User: Which surface of this DUF4399 domain-containing protein does the 91-residue minibinder cover? Here are the sequences.

Target: MVAGLLLSASMLVSAADMPRTASPEGAEVYIISPKDGETVTSPFKVQFGLKDMGVAPAGVDVPDTGHHHLLIDVNDQPAMDAPLPVSDNIRHFGKGQTETEINLPPGQHTLQLLMGDKGHMPLNPSVESKKITINVK

Starting binder: QIYSKKNSVDFIYKDYHFRIELFKEQDGDFLVSVMVKQDNGSWRALIVLDQAQIEDGDNEVEVTAGGDRFRFKYELDLKNTRVELKEFEEI

Folding the sequences together gives this model.
Amino acid sequence: MVAGLLLSASMLVSAADMPRTASPEGAEVYIISPKDGETVTSPFKVQFGLKDMGVAPAGVDVPDTGHHHLLIDVNDQPAMDAPLPVSDNIRHFGKGQTETEINLPPGQHTLQLLMGDKGHMPLNPSVESKKITINVK
Amino acid sequence: QIYSKKNSVDFIYKDYHFRIELFKEQDGDFLVSVMVKQDNGSWRALIVLDQAQIEDGDNEVEVTAGGDRFRFKYELDLKNTRVELKEFEEI
Repeated sequence: MVAGLLLSASMLVSAADMPRTASPEGAEVYIISPKDGETVTSPFKVQFGLKDMGVAPAGVDVPDTGHHHLLIDVNDQPAMDAPLPVSDNIRHFGKGQTETEINLPPGQHTLQLLMGDKGHMPLNPSVESKKITINVK
Repeated sequence: QIYSKKNSVDFIYKDYHFRIELFKEQDGDFLVSVMVKQDNGSWRALIVLDQAQIEDGDNEVEVTAGGDRFRFKYELDLKNTRVELKEFEEI
């Protein structure tokens, strides 16, 4: 039973084909701060670095660019052939932000950065930082 | 907390278990994620839409899952951070 199309369509968006974007040669993403093993007090700032690749907002189609995603306490690598999920543990920085302030409960946590293309797809090969471990007081 | 508020709606069709999730970020911007549940129980994102690709009220998106194509019509109430599926169609 077709209910008829009685709505005023405001915007149509399609995900018909999501090929992975090639990563630039030598591209590297890294966490500037905090350092591996550092003890911090919440809230604290995470600062993102990037080498041999540019930062652009999501949806901007410029070669050799992408935007940061912050993985917090992620044990299993997310799928590399799909958009990165949005969750408490995977933060998207689709405006091209290069830092953020986060709150985490006391204890040990891991942080890792991963670059996504204009559609939030990981680049190919992936551009991901080393996973660091921090201690939150 | 990474985000300040969220809401979701699940929809089951044939062997597909879809979820549309609306996230309000701390800066007040919104993201929408359309996902499908995989056999191992994890969620796979089909599309993630930024603030510029969504609007308050009626929205529409097309996705592909398992080789099949679907059109979702969903309503966003951004003031209350709520999402409602209005219509879907296999195309």

Advisor: It covers the target's loop from D81 to D88, with R91, K95 and H120 nearby, and pairs one of its strands with the target's S10 to A15 stretch. All structures and shifts in binding discussed here are computed by a model, not measured.

User: What does E87→F do? Binder E87 is on strand 7, with no lasting target contact.

Advisor: Predicted affinity is essentially unchanged. The phenylalanine finds no partner either, and although a few contacts come and go elsewhere, the starting design remains the baseline.

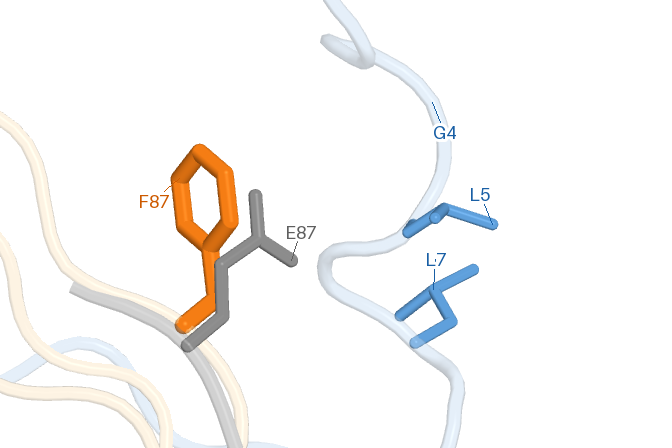
E87→F with target G4, L5 and L7; close-ups show the old side chain in gray, the new one in orange and target residues in blue. Throughout, dashed lines are the polar contacts of just the one model drawn; the text follows the consensus of the predictions, so the two can differ.

User: And D29→Y + L46→Y + N59→L? On strand 3, D29 forms a salt bridge with target K95. L46 grazes target A15, M18 and P83, and N59 brushes target S10 and M11.

Advisor: The modelled interface deteriorates. The binder shifts, with Y29 against target G94 and K95, Y46 against A15, and L59 out of contact. Losing the salt bridge may matter, but binder D50 also loses its hydrogen bond to target H120, and no single change can be blamed.

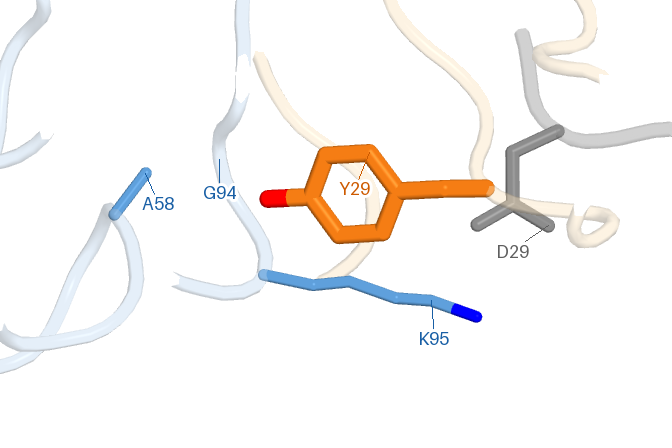
D29→Y with target A58, G94 and K95.

User: What about F23→L + R44→Y + D50→K? F23, on strand 2, rests on target V86. R44, on strand 4, touches target A82 and holds D81 by a salt bridge and a backbone hydrogen bond. Loop residue D50 bonds to target H120.

Advisor: Predicted affinity decreases sharply. The variant has no reliable placement, so its contacts cannot be read. Shrinking a hydrophobic side chain, removing a charge pair and reversing another charge could each contribute.

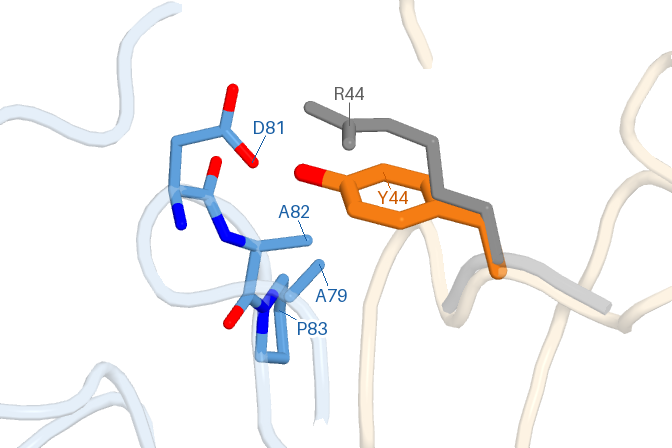
R44→Y with target A79, D81, A82 and P83, the variant overlaid on the earlier design's pose.

User: How does I2→Y fare? This loop residue lies against target D88 and R91.

Advisor: The modelled interface improves, making this the baseline. Y2 still meets R91 and now hydrogen-bonds to D88 through the backbone, while binder D50 picks up target A58. A flat aromatic ring can lie along an arginine, which may help seat this end of the binder.

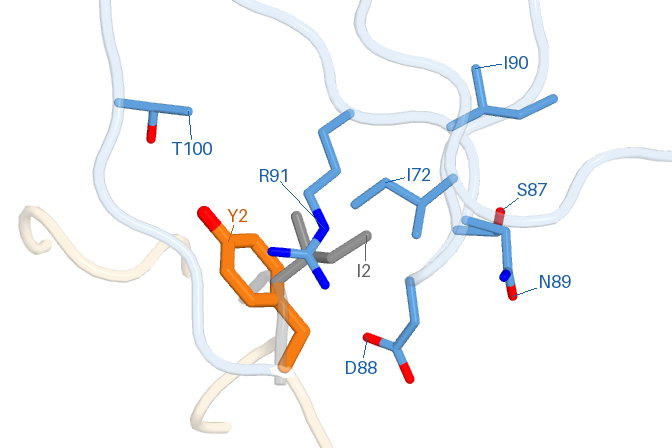
I2→Y with target residues including S87, D88, I90 and R91.

User: What happens with Q26→E + D29→S + L49→N? Loop residue Q26 has no steady partner, D29 pairs with target K95, and L49, on strand 4, touches target V13.

Advisor: Predicted affinity holds about level, and the baseline stays. In a shifted pose, S29 hydrogen-bonds to K95, while E26 and N49 make no stable contact. A small polar group may be able to stand in for the salt bridge, and the V13 contact seems dispensable in this combination.

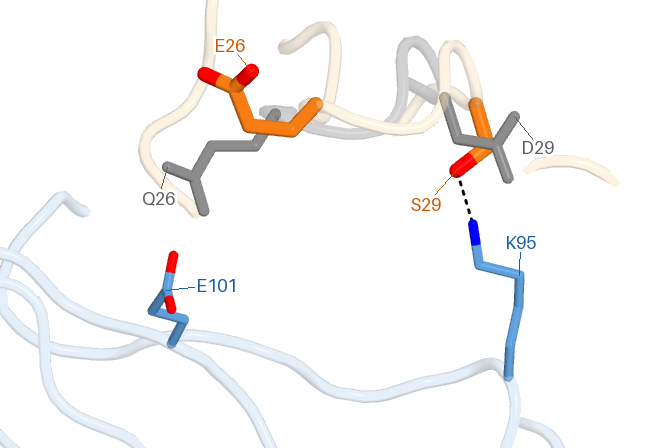
D29→S and Q26→E with target K95 and E101.

User: And I54→L + E55→Y + K73→R? Of these, only loop residue E55 reaches the target, just grazing M11.

Advisor: The modelled interface is much the same. None of the new side chains settles against the target, which probably explains the indifference. The baseline is retained.

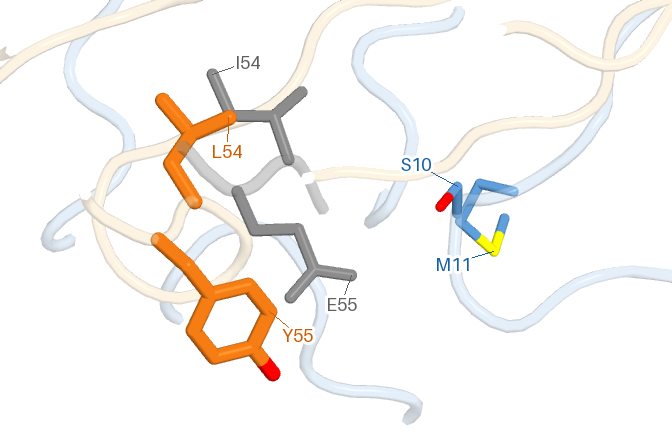
E55→Y and I54→L with target S10 and M11.

User: What if that light touch on target M11 is altered by E55→N alone?

Advisor: There is no appreciable shift in predicted affinity, so the change is left behind. N55 brushes target A9 instead, apparently trading one marginal contact for another.

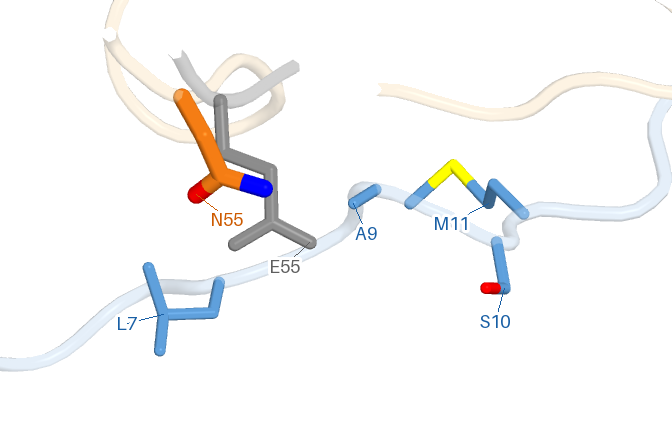
E55→N with target L7, A9, S10 and M11.

User: What does F23→I do where the binder's ring rests on target V86?

Advisor: Predicted affinity decreases, and F23 stays. Isoleucine still reaches V86, so merely touching it seems insufficient. The broad aromatic face probably covers this part of the loop better than a smaller, branched side chain.

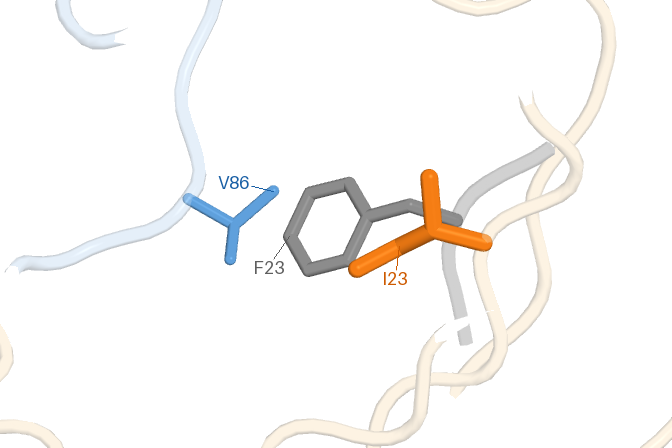
F23→I with target V86.

User: How about F23→V + V48→R + R71→A? Besides F23 on target V86, this involves strand 4's V48, nestled against target P83, V86 and H120, and R71, which has no steady contact.

Advisor: The modelled interface deteriorates badly. V23 hardly reaches V86. R48 hydrogen-bonds to target H69, H120 and the backbone of L84 and P85, yet that does not rescue the variant. Thinner coverage of V86 and the cost of burying a charge are plausible causes, though they cannot be separated here.

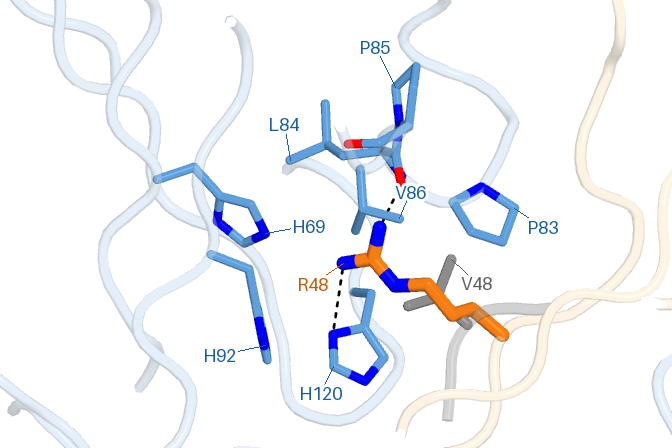
V48→R with target H69, P83, L84, P85, V86, H92 and H120.

User: And L31→Y? This strand 3 leucine also leans on target V86.

Advisor: Predicted affinity increases, and the change joins Y2 in the baseline. Y31 keeps V86, extends to target H92 and H120, and hydrogen-bonds to the G94 backbone. Tyrosine likely suits a spot where nonpolar surface borders polar groups.

The pose also moves. Binder Y2 leaves target D88 and R91 for E101 and N103, while binder S4 now bonds to D88.

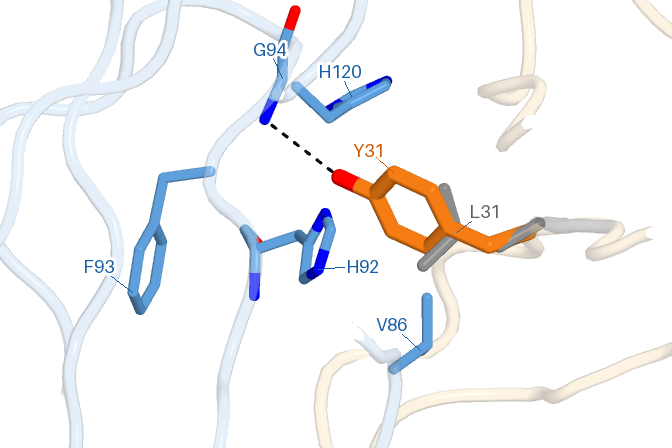
L31→Y with target V86, H92, F93, G94 and H120.

User: What about Y3→K? In this baseline, loop residue Y3 has no persistent target contact.

Advisor: The modelled interface deteriorates, so Y3 is kept. K3 has no partner either, but its neighbor Y2 loses target E101 and N103, and binder E25 loses V86. The effect may be indirect, with Y3 helping to position the binder's N-terminus.

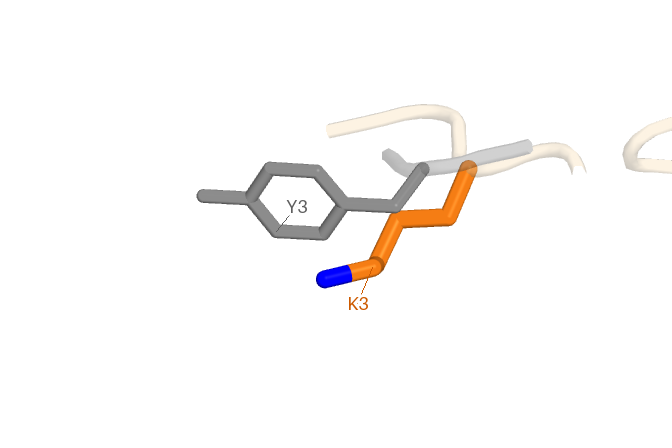
Y3→K, with no target residue close enough to draw.

User: What follows from E25→Q + M35→Y + E89→Q? On strand 2, E25 touches target V86, forms a salt bridge with R91 and bonds to the H92 backbone. M35, on strand 3, and E89, on strand 7, have no steady contacts.

Advisor: The modelled interface improves, and all three enter the baseline. Q25 gives up the salt bridge but lies against R91 and H92, keeping the backbone bond. Y35 meets target P85 and hydrogen-bonds to the V86 backbone, while Q89 stays clear. Binder Y2 also gains target L104 and P105. A ring against proline is an attractive explanation, but the credit belongs to the set.

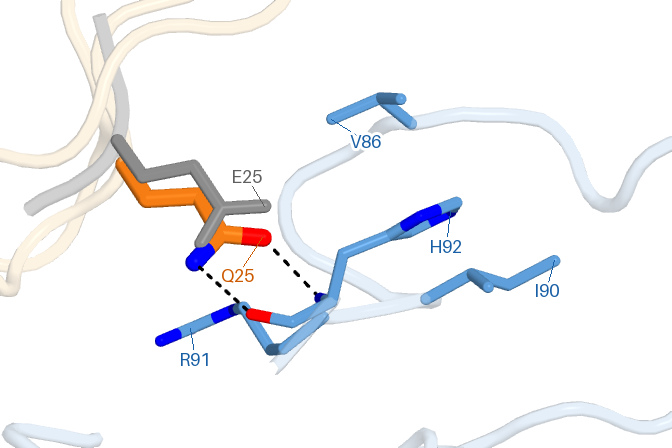
E25→Q with target V86, I90, R91 and H92.

User: And F23→L by itself, now that F23 spans target V86, S87 and D88?

Advisor: Predicted affinity decreases steeply, and the baseline stands. L23 reaches only V86, the binder shifts, and its Y2 comes away from target N103, L104 and P105. As with isoleucine, a hydrophobic side chain without the ring seems unable to support the same fit.

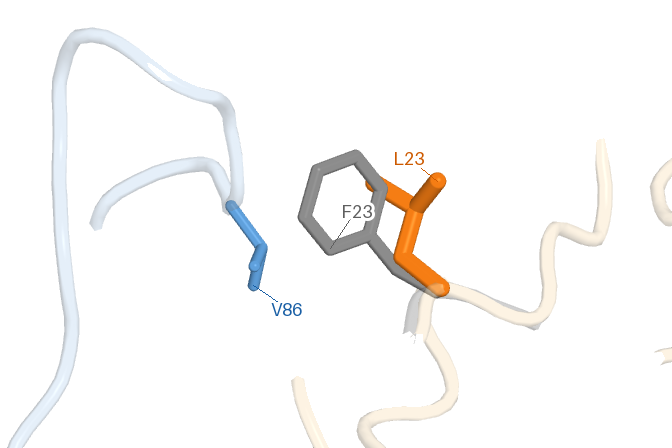
F23→L with target V86, the old binder overlaid on the new pose.

User: What does E55→L do? E55 currently has no stable hold on the target.

Advisor: It brings a decrease in predicted affinity and is not adopted. L55 gains target A9 and S10, but binder Y2 loses N103 through P105. That may be a poor trade, although the contacts do not show how the two events are linked. Tyrosine and asparagine were tolerated here on an earlier baseline.

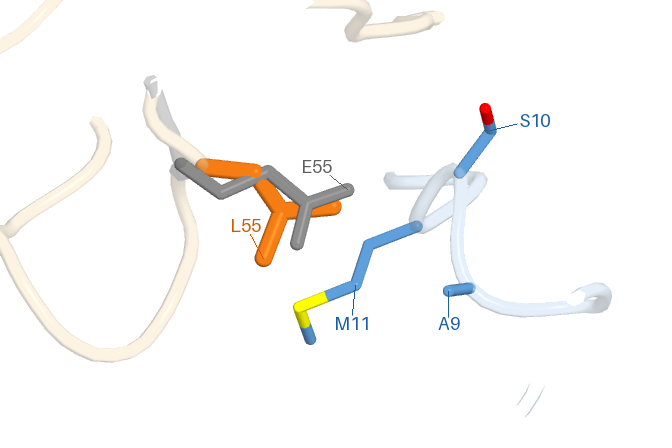
E55→L with target A9, S10 and M11.

User: And Q26→E + E55→L + T81→V? Q26 now lies against target R91 and N103 and bonds to the N103 backbone. E55 and strand 7's T81 lack steady partners.

Advisor: The modelled interface deteriorates relative to the baseline, which is kept. E26 forms a salt bridge with R91 and bonds to both the backbone and side chain of N103, while L55 and V81 make no lasting contact. Binder Y2 again loses N103 through P105. Since E55→L is unfavorable alone, the glutamate need not be at fault.

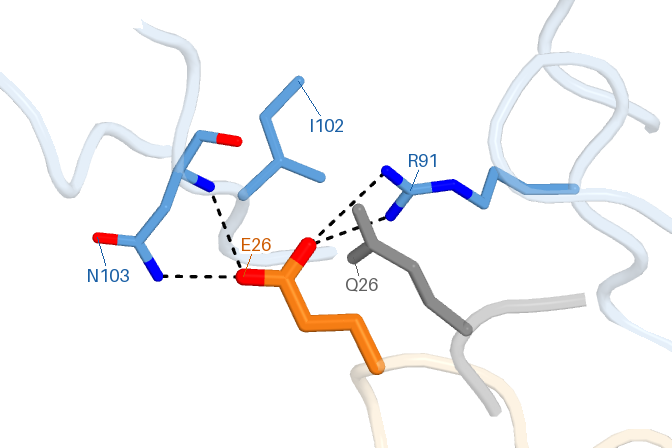
Q26→E with target R91, I102 and N103.

User: How does E75→K turn out? E75 sits on strand 6 without a steady target contact.

Advisor: Predicted affinity decreases substantially, so E75 stays. K75 does not engage the target, yet binder Y2 loses N103 and binder S4 loses a hydrogen bond to D88. The charge reversal might disturb the binder itself, but the contacts leave so large an effect unexplained.

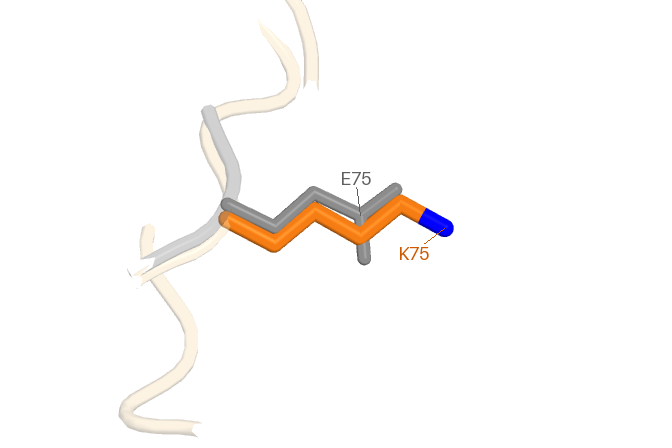
E75→K, with no target residue close enough to draw.

User: What about S4→D + D50→E + E62→D? Loop residue S4 hydrogen-bonds to target D88, D50 bonds to H120, and E62, on strand 5, touches L12.

Advisor: The modelled interface deteriorates severely, and the variant is dropped. D4 loses D88, E50 touches target A58 instead of bonding to H120, and D62 keeps L12. The pose shifts, and Y2 leaves N103 through P105. Repulsion between D4 and D88 and the extra length of E50 are both possible causes.

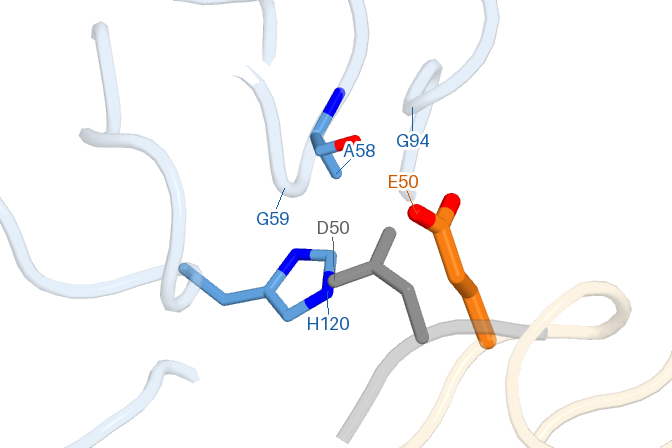
D50→E with target A58, G59, G94 and H120.

User: Which design comes out best overall?

Advisor: The one carrying I2→Y + E25→Q + L31→Y + M35→Y + E89→Q. Its predicted affinity is far above the starting design's, and its interface is modelled with confidence.

Final binder: QYYSKKNSVDFIYKDYHFRIELFKQQDGDFYVSVYVKQDNGSWRALIVLDQAQIEDGDNEVEVTAGGDRFRFKYELDLKNTRVELKEFQEI

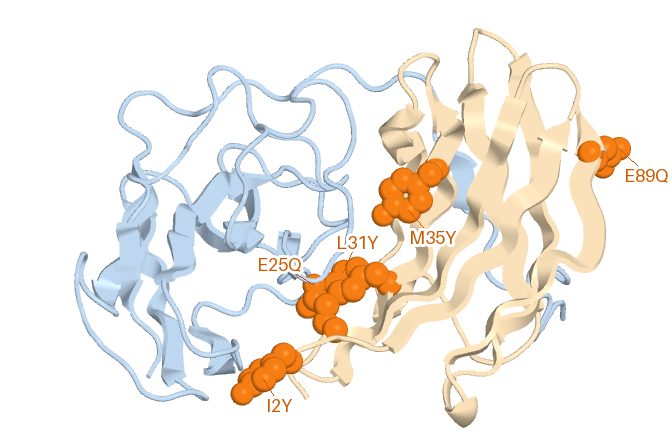
The whole final complex, with the target pale blue, the binder pale orange and side chains that differ from the start as orange spheres.

User: So what does this target want from a binder?

Advisor: The predictions favor aromatic coverage of the target's loop around V86. That means phenylalanine at binder position 23 and tyrosine at 31, which also reaches target H92 and the G94 backbone. Y35 beside target P85 and Q25 beside R91 and H92 are supported as part of a group. Tyrosine is also favored at position 2, where it ends up against target N103 through P105.

Around these, the best model keeps a compact, hydrophobic V48 against target V86 and H120, and matched polar partners: binder S4 with target D88, R44 with D81, D50 with H120, and D29 with K95, where serine may also serve. None of these is tested alone.

The predictions disfavor smaller aliphatic residues at binder position 23, lysine at 3 or 75, and leucine at 55. Arginine at 48 and aspartate at 4 are suspect, though seen only in combinations. An added hydrogen bond or salt bridge does not guarantee a predicted gain, particularly when the V86 coverage or the binder's N-terminal contacts are lost along the way.